Q: What is the target, and where does the binder sit?

A: It is a DUF2935 domain-containing protein from Cohnella luojiensis, possibly just one domain of it. The site is mostly helical, with a few loop residues, and an 82-residue minibinder lays two helices against it. All structures and outcomes here are computed, not measured.

Q: The target sequence is MVVRFIESVIRSGSVISPTLYKEVLNLVKHCLDQSVQFIQFLQYLKQNSEPIKKNPTAIVVLNHIIRESEYFVGIAQTLLYSQR

The starting binder is MSKKDETKTIKEFKDAFKENAKKALNAKAEAIKKRAKEDSSDDDDDDDDDEEESVEEIVRHMNSFFDRLFEDLDDFIDALEE

Predicted structure:
């Protein structure tokens, strides 16, 4: 699934001023940073929490959340890098 | 540390992360909304509504994305209790 947040940012490029678009990209950067911290915590749990490591259902759900967050991070990084 | 103690710690992280992210991201979003209005303050017309509406759409989708992540995290916590 394509992240609708990033789609709306891309669409805004034809509507809002370049200065305002830079501020929107700064917002994306803050969202990226928050998502990275979130992923780091979830990875830590997967590696270190015995209740999680012993529960296959919990691992499946945790992996899904990590993948969703990593997908956003990848798209956001690609967008931000292209706008250097 | 017991399963319940770890679940409590995970819930505390979720709440703290949600509050921190919500505060920081919404503050930035509000600054962007204010800038969109200030850029139009001298020459009010319908075009300024398009910029503000575009920014509001962005913020709405940002919040929807993080709300979904937090719902998924809630489901994770529920799976731990099972």
């Amino acid at each position: 699934m394509v992240v609708r947040f990033i789609e709306s940012v891309i669409r805004s490029g034809s509507v809002i001023s370049p200065t305002l678009y830079k501020e929107v990209l700064n917002l994306v950067k803050h969202c990226l940073d928050q998502s990275v911290q979130f992923i780091q915590f979830l990875q830590y749990l997967k590696q270190n929490s015995e209740p999680i490591k012993k529960n296959p259902t919990a691992i499946v759900v945790l992996n899904h959340i990590i993948r969703e967050s990593e997908y956003f991070v990848g798209i956001a990084q690609t967008l931000l890098y292209s706008q250097r | 540390m017991s399963k319940k103690d770890e679940t409590k710690t995970i819930k505390e992280f979720k709440d703290a992360f949600k509050e921190n992210a919500k505060k920081a991201l919404n503050a930035k979003a509000e600054a962007i909304k204010k800038r969109a209005k200030e850029d139009s303050s001298d020459d009010d017309d319908d075009d300024d509504d398009d910029e503000e509406e575009s920014v509001e759409e962005i913020v709405r989708h940002m919040n929807s994305f993080f709300d979904r992540l937090f719902e998924d995290l809630d489901d994770f916590i529920d799976a731990l209790e099972e």

Each trial alters the incumbent, the best design so far. Changed residues are the binder's, and their partners are the target's. What does K3R do, where the lysine in helix 1 rests against P51?

A: Predicted binding is about the same, so the starting design stays. Arginine also meets P51, suggesting that either long, basic side chain serves.

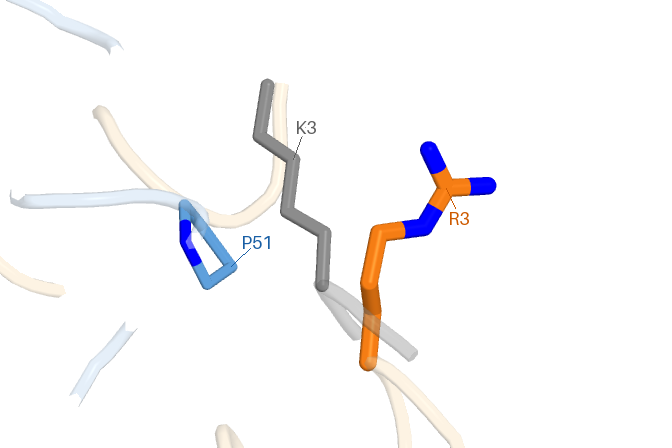
K3R beside target P51, with the old side chain gray, the new one orange and target residues blue. Only one of the repeated predictions is pictured each time, with dashes for its possible hydrogen bonds; the text counts only contacts that most of the models share.

Q: And E51L+L73F in helix 2? E51 touches I16 and hydrogen-bonds to the backbone of S17, while L73 contacts F38.

A: The modelled interface deteriorates sharply. Leucine keeps I16 but cannot make the hydrogen bond, and phenylalanine adds L42 and I65. The lost bond or the extra bulk could be responsible.

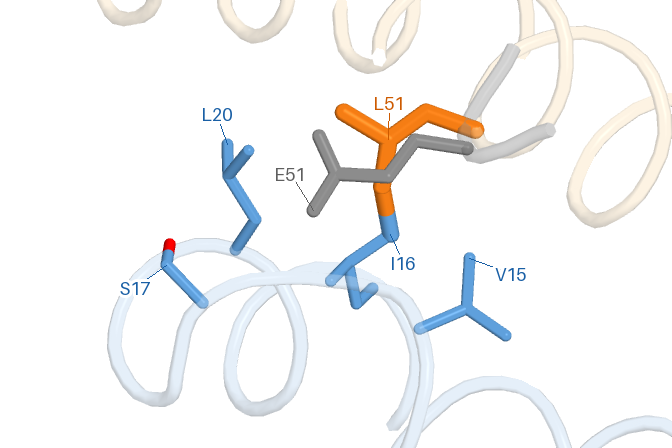
E51L with target V15, I16, S17 and L20.

Q: What about D47Q+F66W, also in helix 2? D47 has no lasting partner, and F66 lies against C31.

A: This pair outperforms in silico and becomes the incumbent. The longer glutamine hydrogen-bonds to the backbone of V15, while tryptophan trades C31 for Q34. Either may supply the gain.

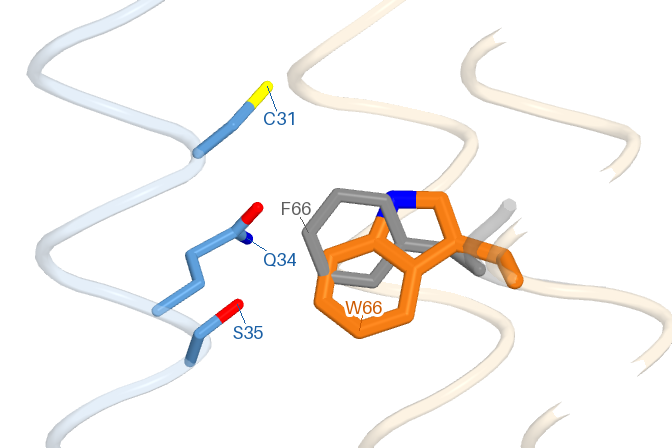
F66W with target C31, Q34 and S35.

Q: In helix 1, A29 only grazes L27. How does A29V fare?

A: It is predicted to bind worse and is dropped. Valine does engage L27, but binder L25 loses that partner and binder F13 loses F38. A branched side chain may disturb the helix's fit.

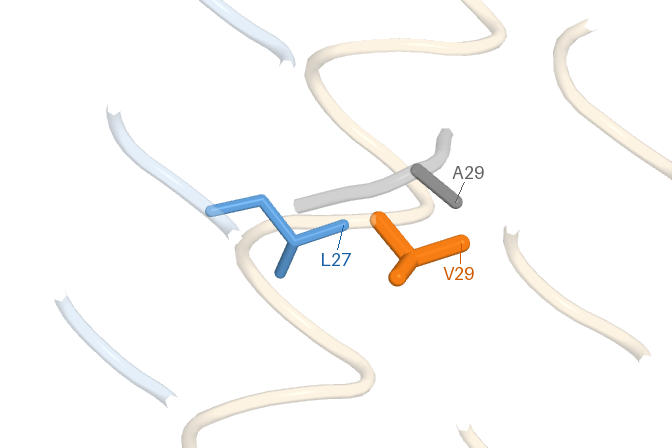
A29V beside target L27.

Q: Next is S64M+L80M in helix 2. S64 has no regular contact, while L80 touches I52 and A58.

A: The modelled interface holds roughly level, and the incumbent stays. M64 reaches M1, while M80 keeps only I52. The effects may be small or may cancel.

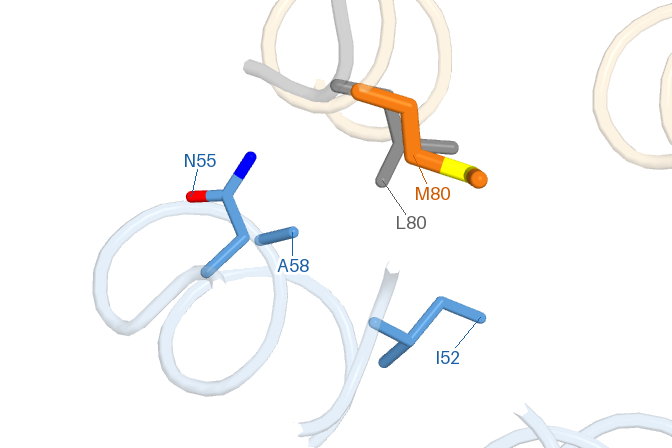
L80M with target I52, N55 and A58.

Q: What of R35Y, where the arginine in helix 1 just brushes L20 and E23?

A: That change is predicted to diminish binding and is set aside. Tyrosine settles against T19 and E23, but removing a positive charge near acidic E23 may cost more than the ring gains.

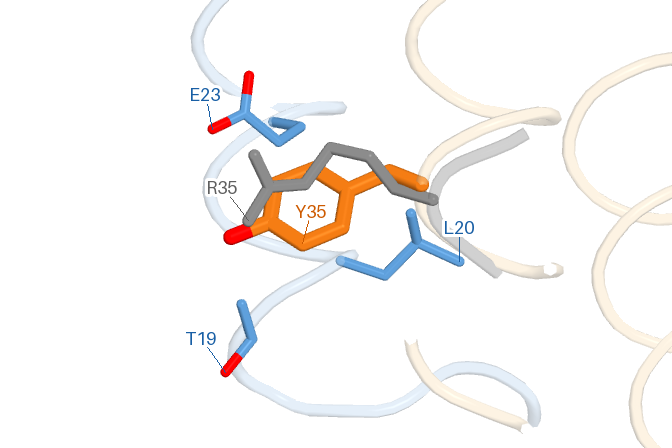
R35Y with target T19, L20 and E23.

Q: F76 in helix 2 sits among I52, A58, V61 and L62. What happens with F76Y?

A: It underperforms badly in silico, so phenylalanine stays. Tyrosine keeps the same partners, which suggests that its hydroxyl is unwelcome in this hydrophobic patch.

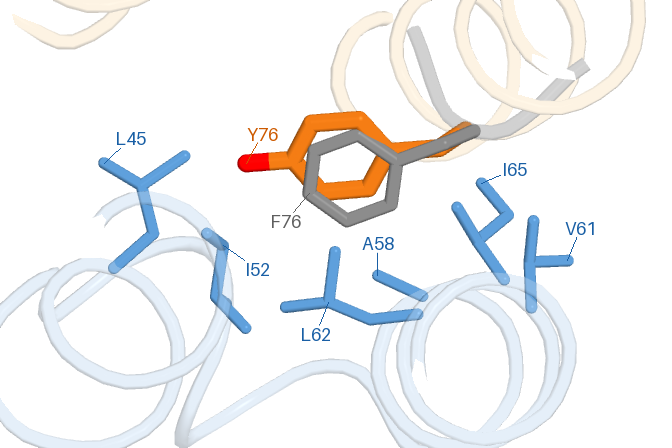
F76Y with target L45, I52, A58, V61, L62 and I65.

Q: And A29P+L80V? A29 skims L27, and L80 meets I52 and A58.

A: Predicted binding is far worse, and both are discarded. Proline has no stable partner, and valine retains only I52. Proline probably distorts helix 1, since the binder's K28 and I32 also lose contacts, though valine may share the blame.

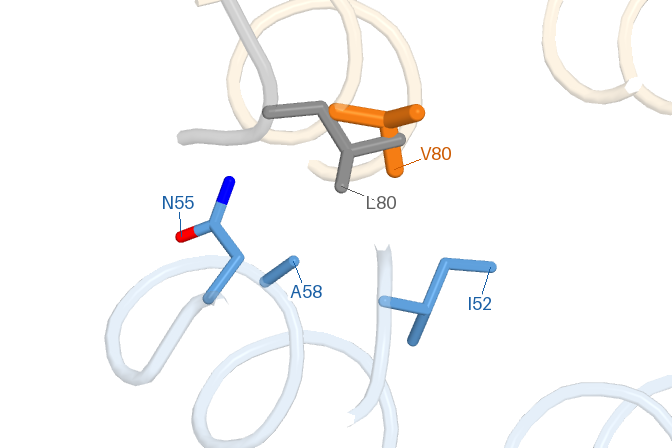
L80V with target I52, N55 and A58.

Q: How about A24T, where the alanine in helix 1 leans on H30?

A: The modelled interface improves, and threonine joins the incumbent. It keeps that contact and hydrogen-bonds to H30 and Q34. A small hydroxyl-bearing side chain seems well matched to these polar neighbours.

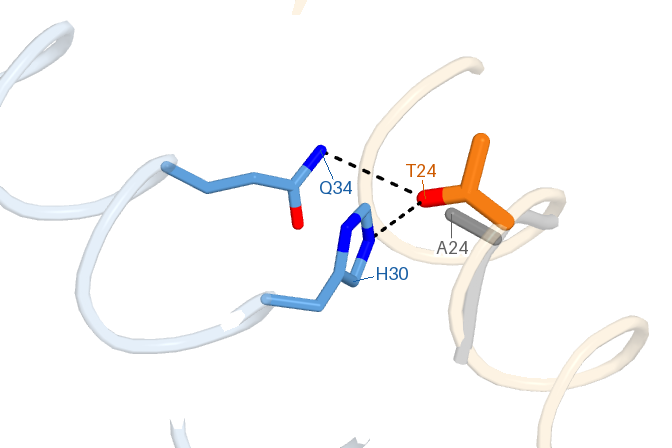
A24T with target H30 and Q34.

Q: Then K28V+E57Q? K28 in helix 1 runs along L27 and H30. E57 in helix 2 touches S8 and forms a salt bridge with R11.

A: Together they are predicted to diminish binding greatly, and neither is kept. Valine reaches only L27, glutamine gives up the salt bridge, and binder T24 loses its hydrogen bonds. Both reach and charge may matter.

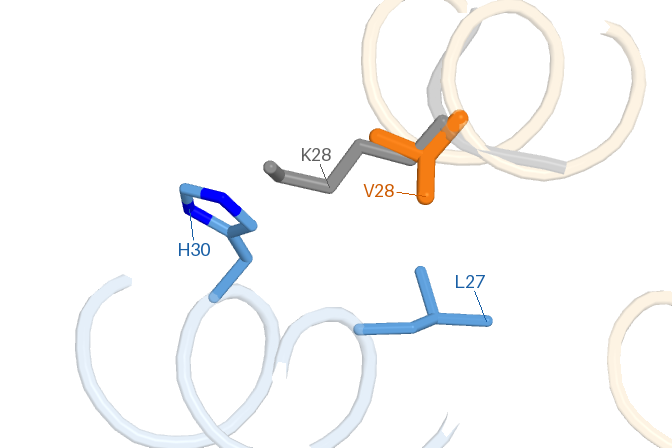
K28V with target L27 and H30.

Q: What does A21E+D72E do? A21 in helix 1 lightly touches Q34, and D72 in helix 2 contacts I65.

A: It underperforms in silico, leaving the incumbent in place. E21 meets Q34 and hydrogen-bonds to H30, perhaps displacing binder T24, whose bonds vanish. E72 bonds to H64 but comes close to E68, which likely repels it.

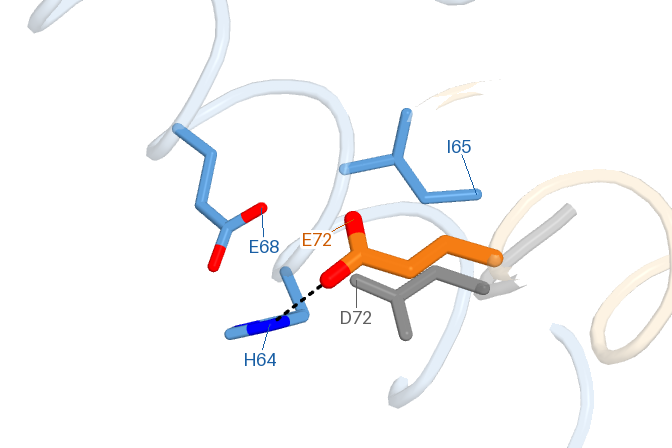
D72E with target H64, I65 and E68.

Q: And L69F+D72H in helix 2? L69 has only glancing contact with F38, I65, E68 and S69, while D72 meets I65.

A: The modelled interface deteriorates heavily, so the pair is dropped. Phenylalanine presses against F38, L42, I65 and S69, and histidine adds H64, yet distant binder T24 loses its bonds. The rings may shift the whole binder.

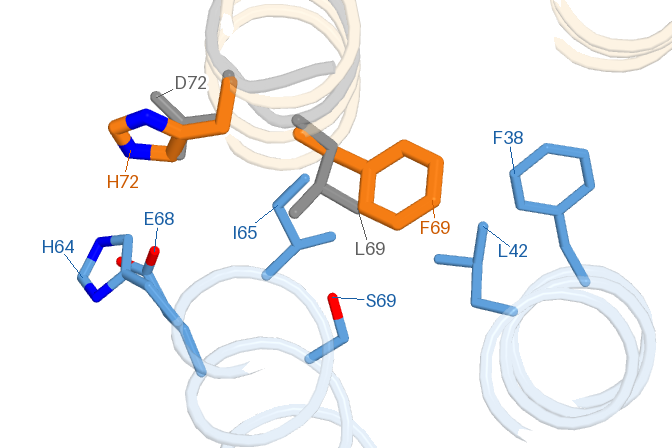
L69F+D72H with target F38, L42, H64, I65, E68 and S69.

Q: What about L25V+F76Q? L25 in helix 1 touches L27, and F76 occupies the patch of I52, A58, V61 and L62.

A: This design is predicted to bind much worse and goes no further. Valine keeps L27, but glutamine loses I52 and L62. A polar group at 76 again looks costly, although L25V cannot be cleared.

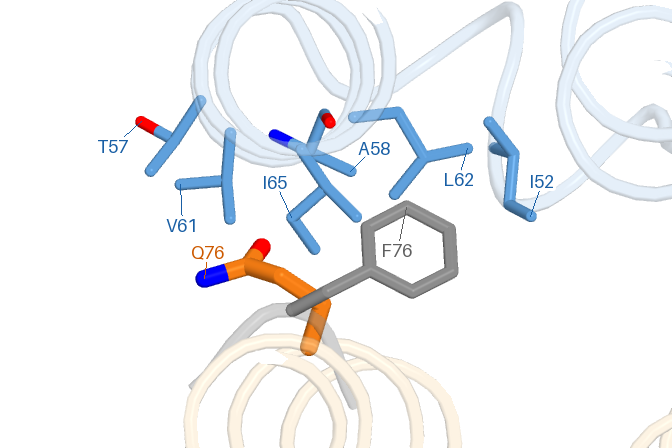
F76Q with target I52, T57, A58, V61, L62 and I65.

Q: F17 in helix 1 lies against Q34 and F38. How does F17L do?

A: It underperforms by a wide margin in silico, and F17 remains. Leucine holds only F38, which binder F13 now loses. The broad ring probably spans the surface and steadies its neighbour.

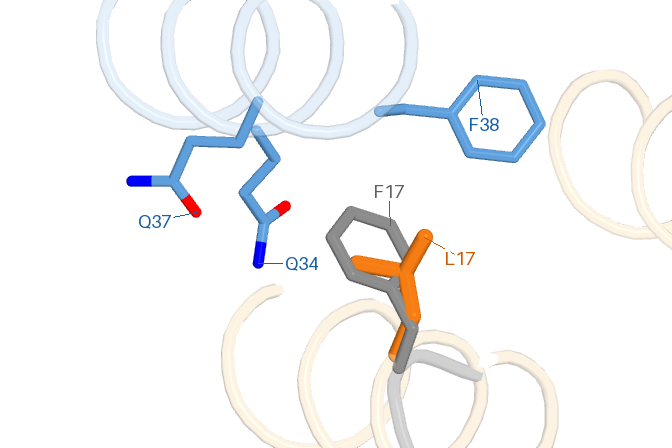
F17L with target Q34, Q37 and F38.

Q: And D72L+F76L? D72 contacts I65, and F76 has I52, A58, V61 and L62 around it.

A: The pair is predicted to boost binding and becomes the incumbent. L72 lies against H64 and I65, while L76 keeps all its partners except V61. Removing an acid near E68 while keeping 76 hydrophobic plausibly helps, but neither change is tested alone.

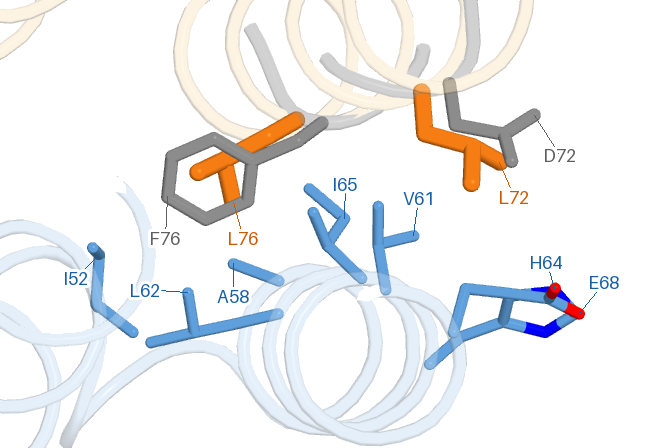
D72L+F76L with target I52, A58, V61, L62, H64, I65 and E68.

Q: L69 now rests on F38. What does L69K do?

A: Binding is predicted to be far worse, so leucine stays. Lysine keeps F38 and hydrogen-bonds to target S69, but that probably fails to repay placing a charge in hydrophobic surroundings.

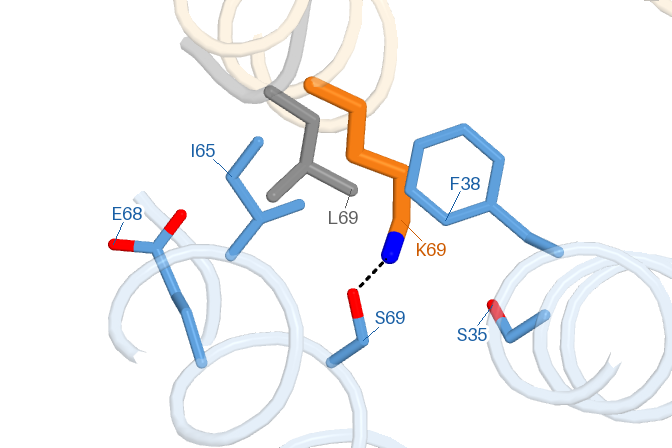
L69K with target S35, F38, I65, E68 and S69.

Q: What about H61R, where the histidine in helix 2 contacts R4 and F5?

A: It performs about equally in silico, and the incumbent stands. Arginine keeps both partners while bringing positive charge near R4 and R11. The contacts do not explain why that costs so little.

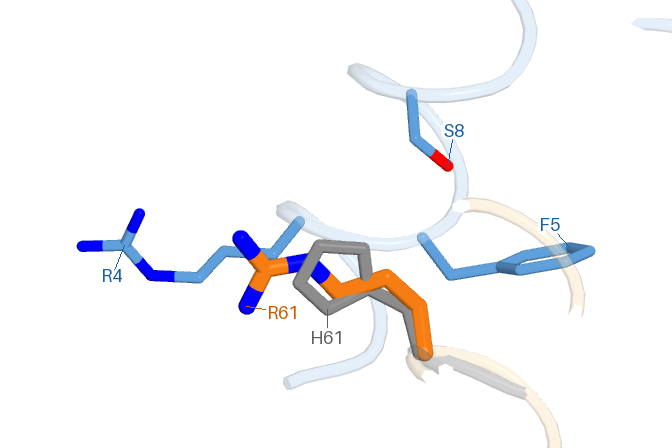
H61R with target R4, F5 and S8.

Q: Which design is best overall?

A: The one carrying A24T+D47Q+F66W+D72L+F76L. It is predicted to bind far better than the start, and its interface is modelled with confidence.

Its sequence is MSKKDETKTIKEFKDAFKENAKKTLNAKAEAIKKRAKEDSSDDDDDQDDDEEESVEEIVRHMNSFWDRLFELLDDLIDALEE

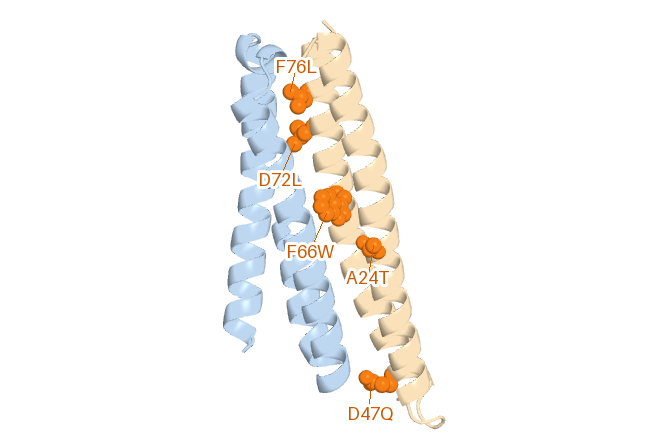
The final complex, with the target pale blue, the binder pale orange and side chains that differ from the start as orange spheres.

Q: So what does this target want from a binder?

A: The predictions favor hydrophobic side chains in the core: phenylalanine at binder position 17 against target Q34 and F38, leucine at 69 beside F38, and a nonpolar residue at 76 among I52, A58 and L62. Binder F13, I58, M62 and F65 also supply hydrophobic contacts, though they are never varied.

They also favor threonine at 24, bonding to H30 and Q34. Q47 with W66, and L72 with L76, are supported only as pairs. It looks prudent to keep binder K28 along H30, R35 near E23, E51 bonded to the S17 backbone and E57 paired with R11.

The predictions argue against polar groups at 76, lysine at 69, leucine at 17 and valine at 29. Less certainly, they disfavor proline at 29, larger rings at 69 or 73, and an acid near target E68. Added contacts alone do not ensure better predicted binding.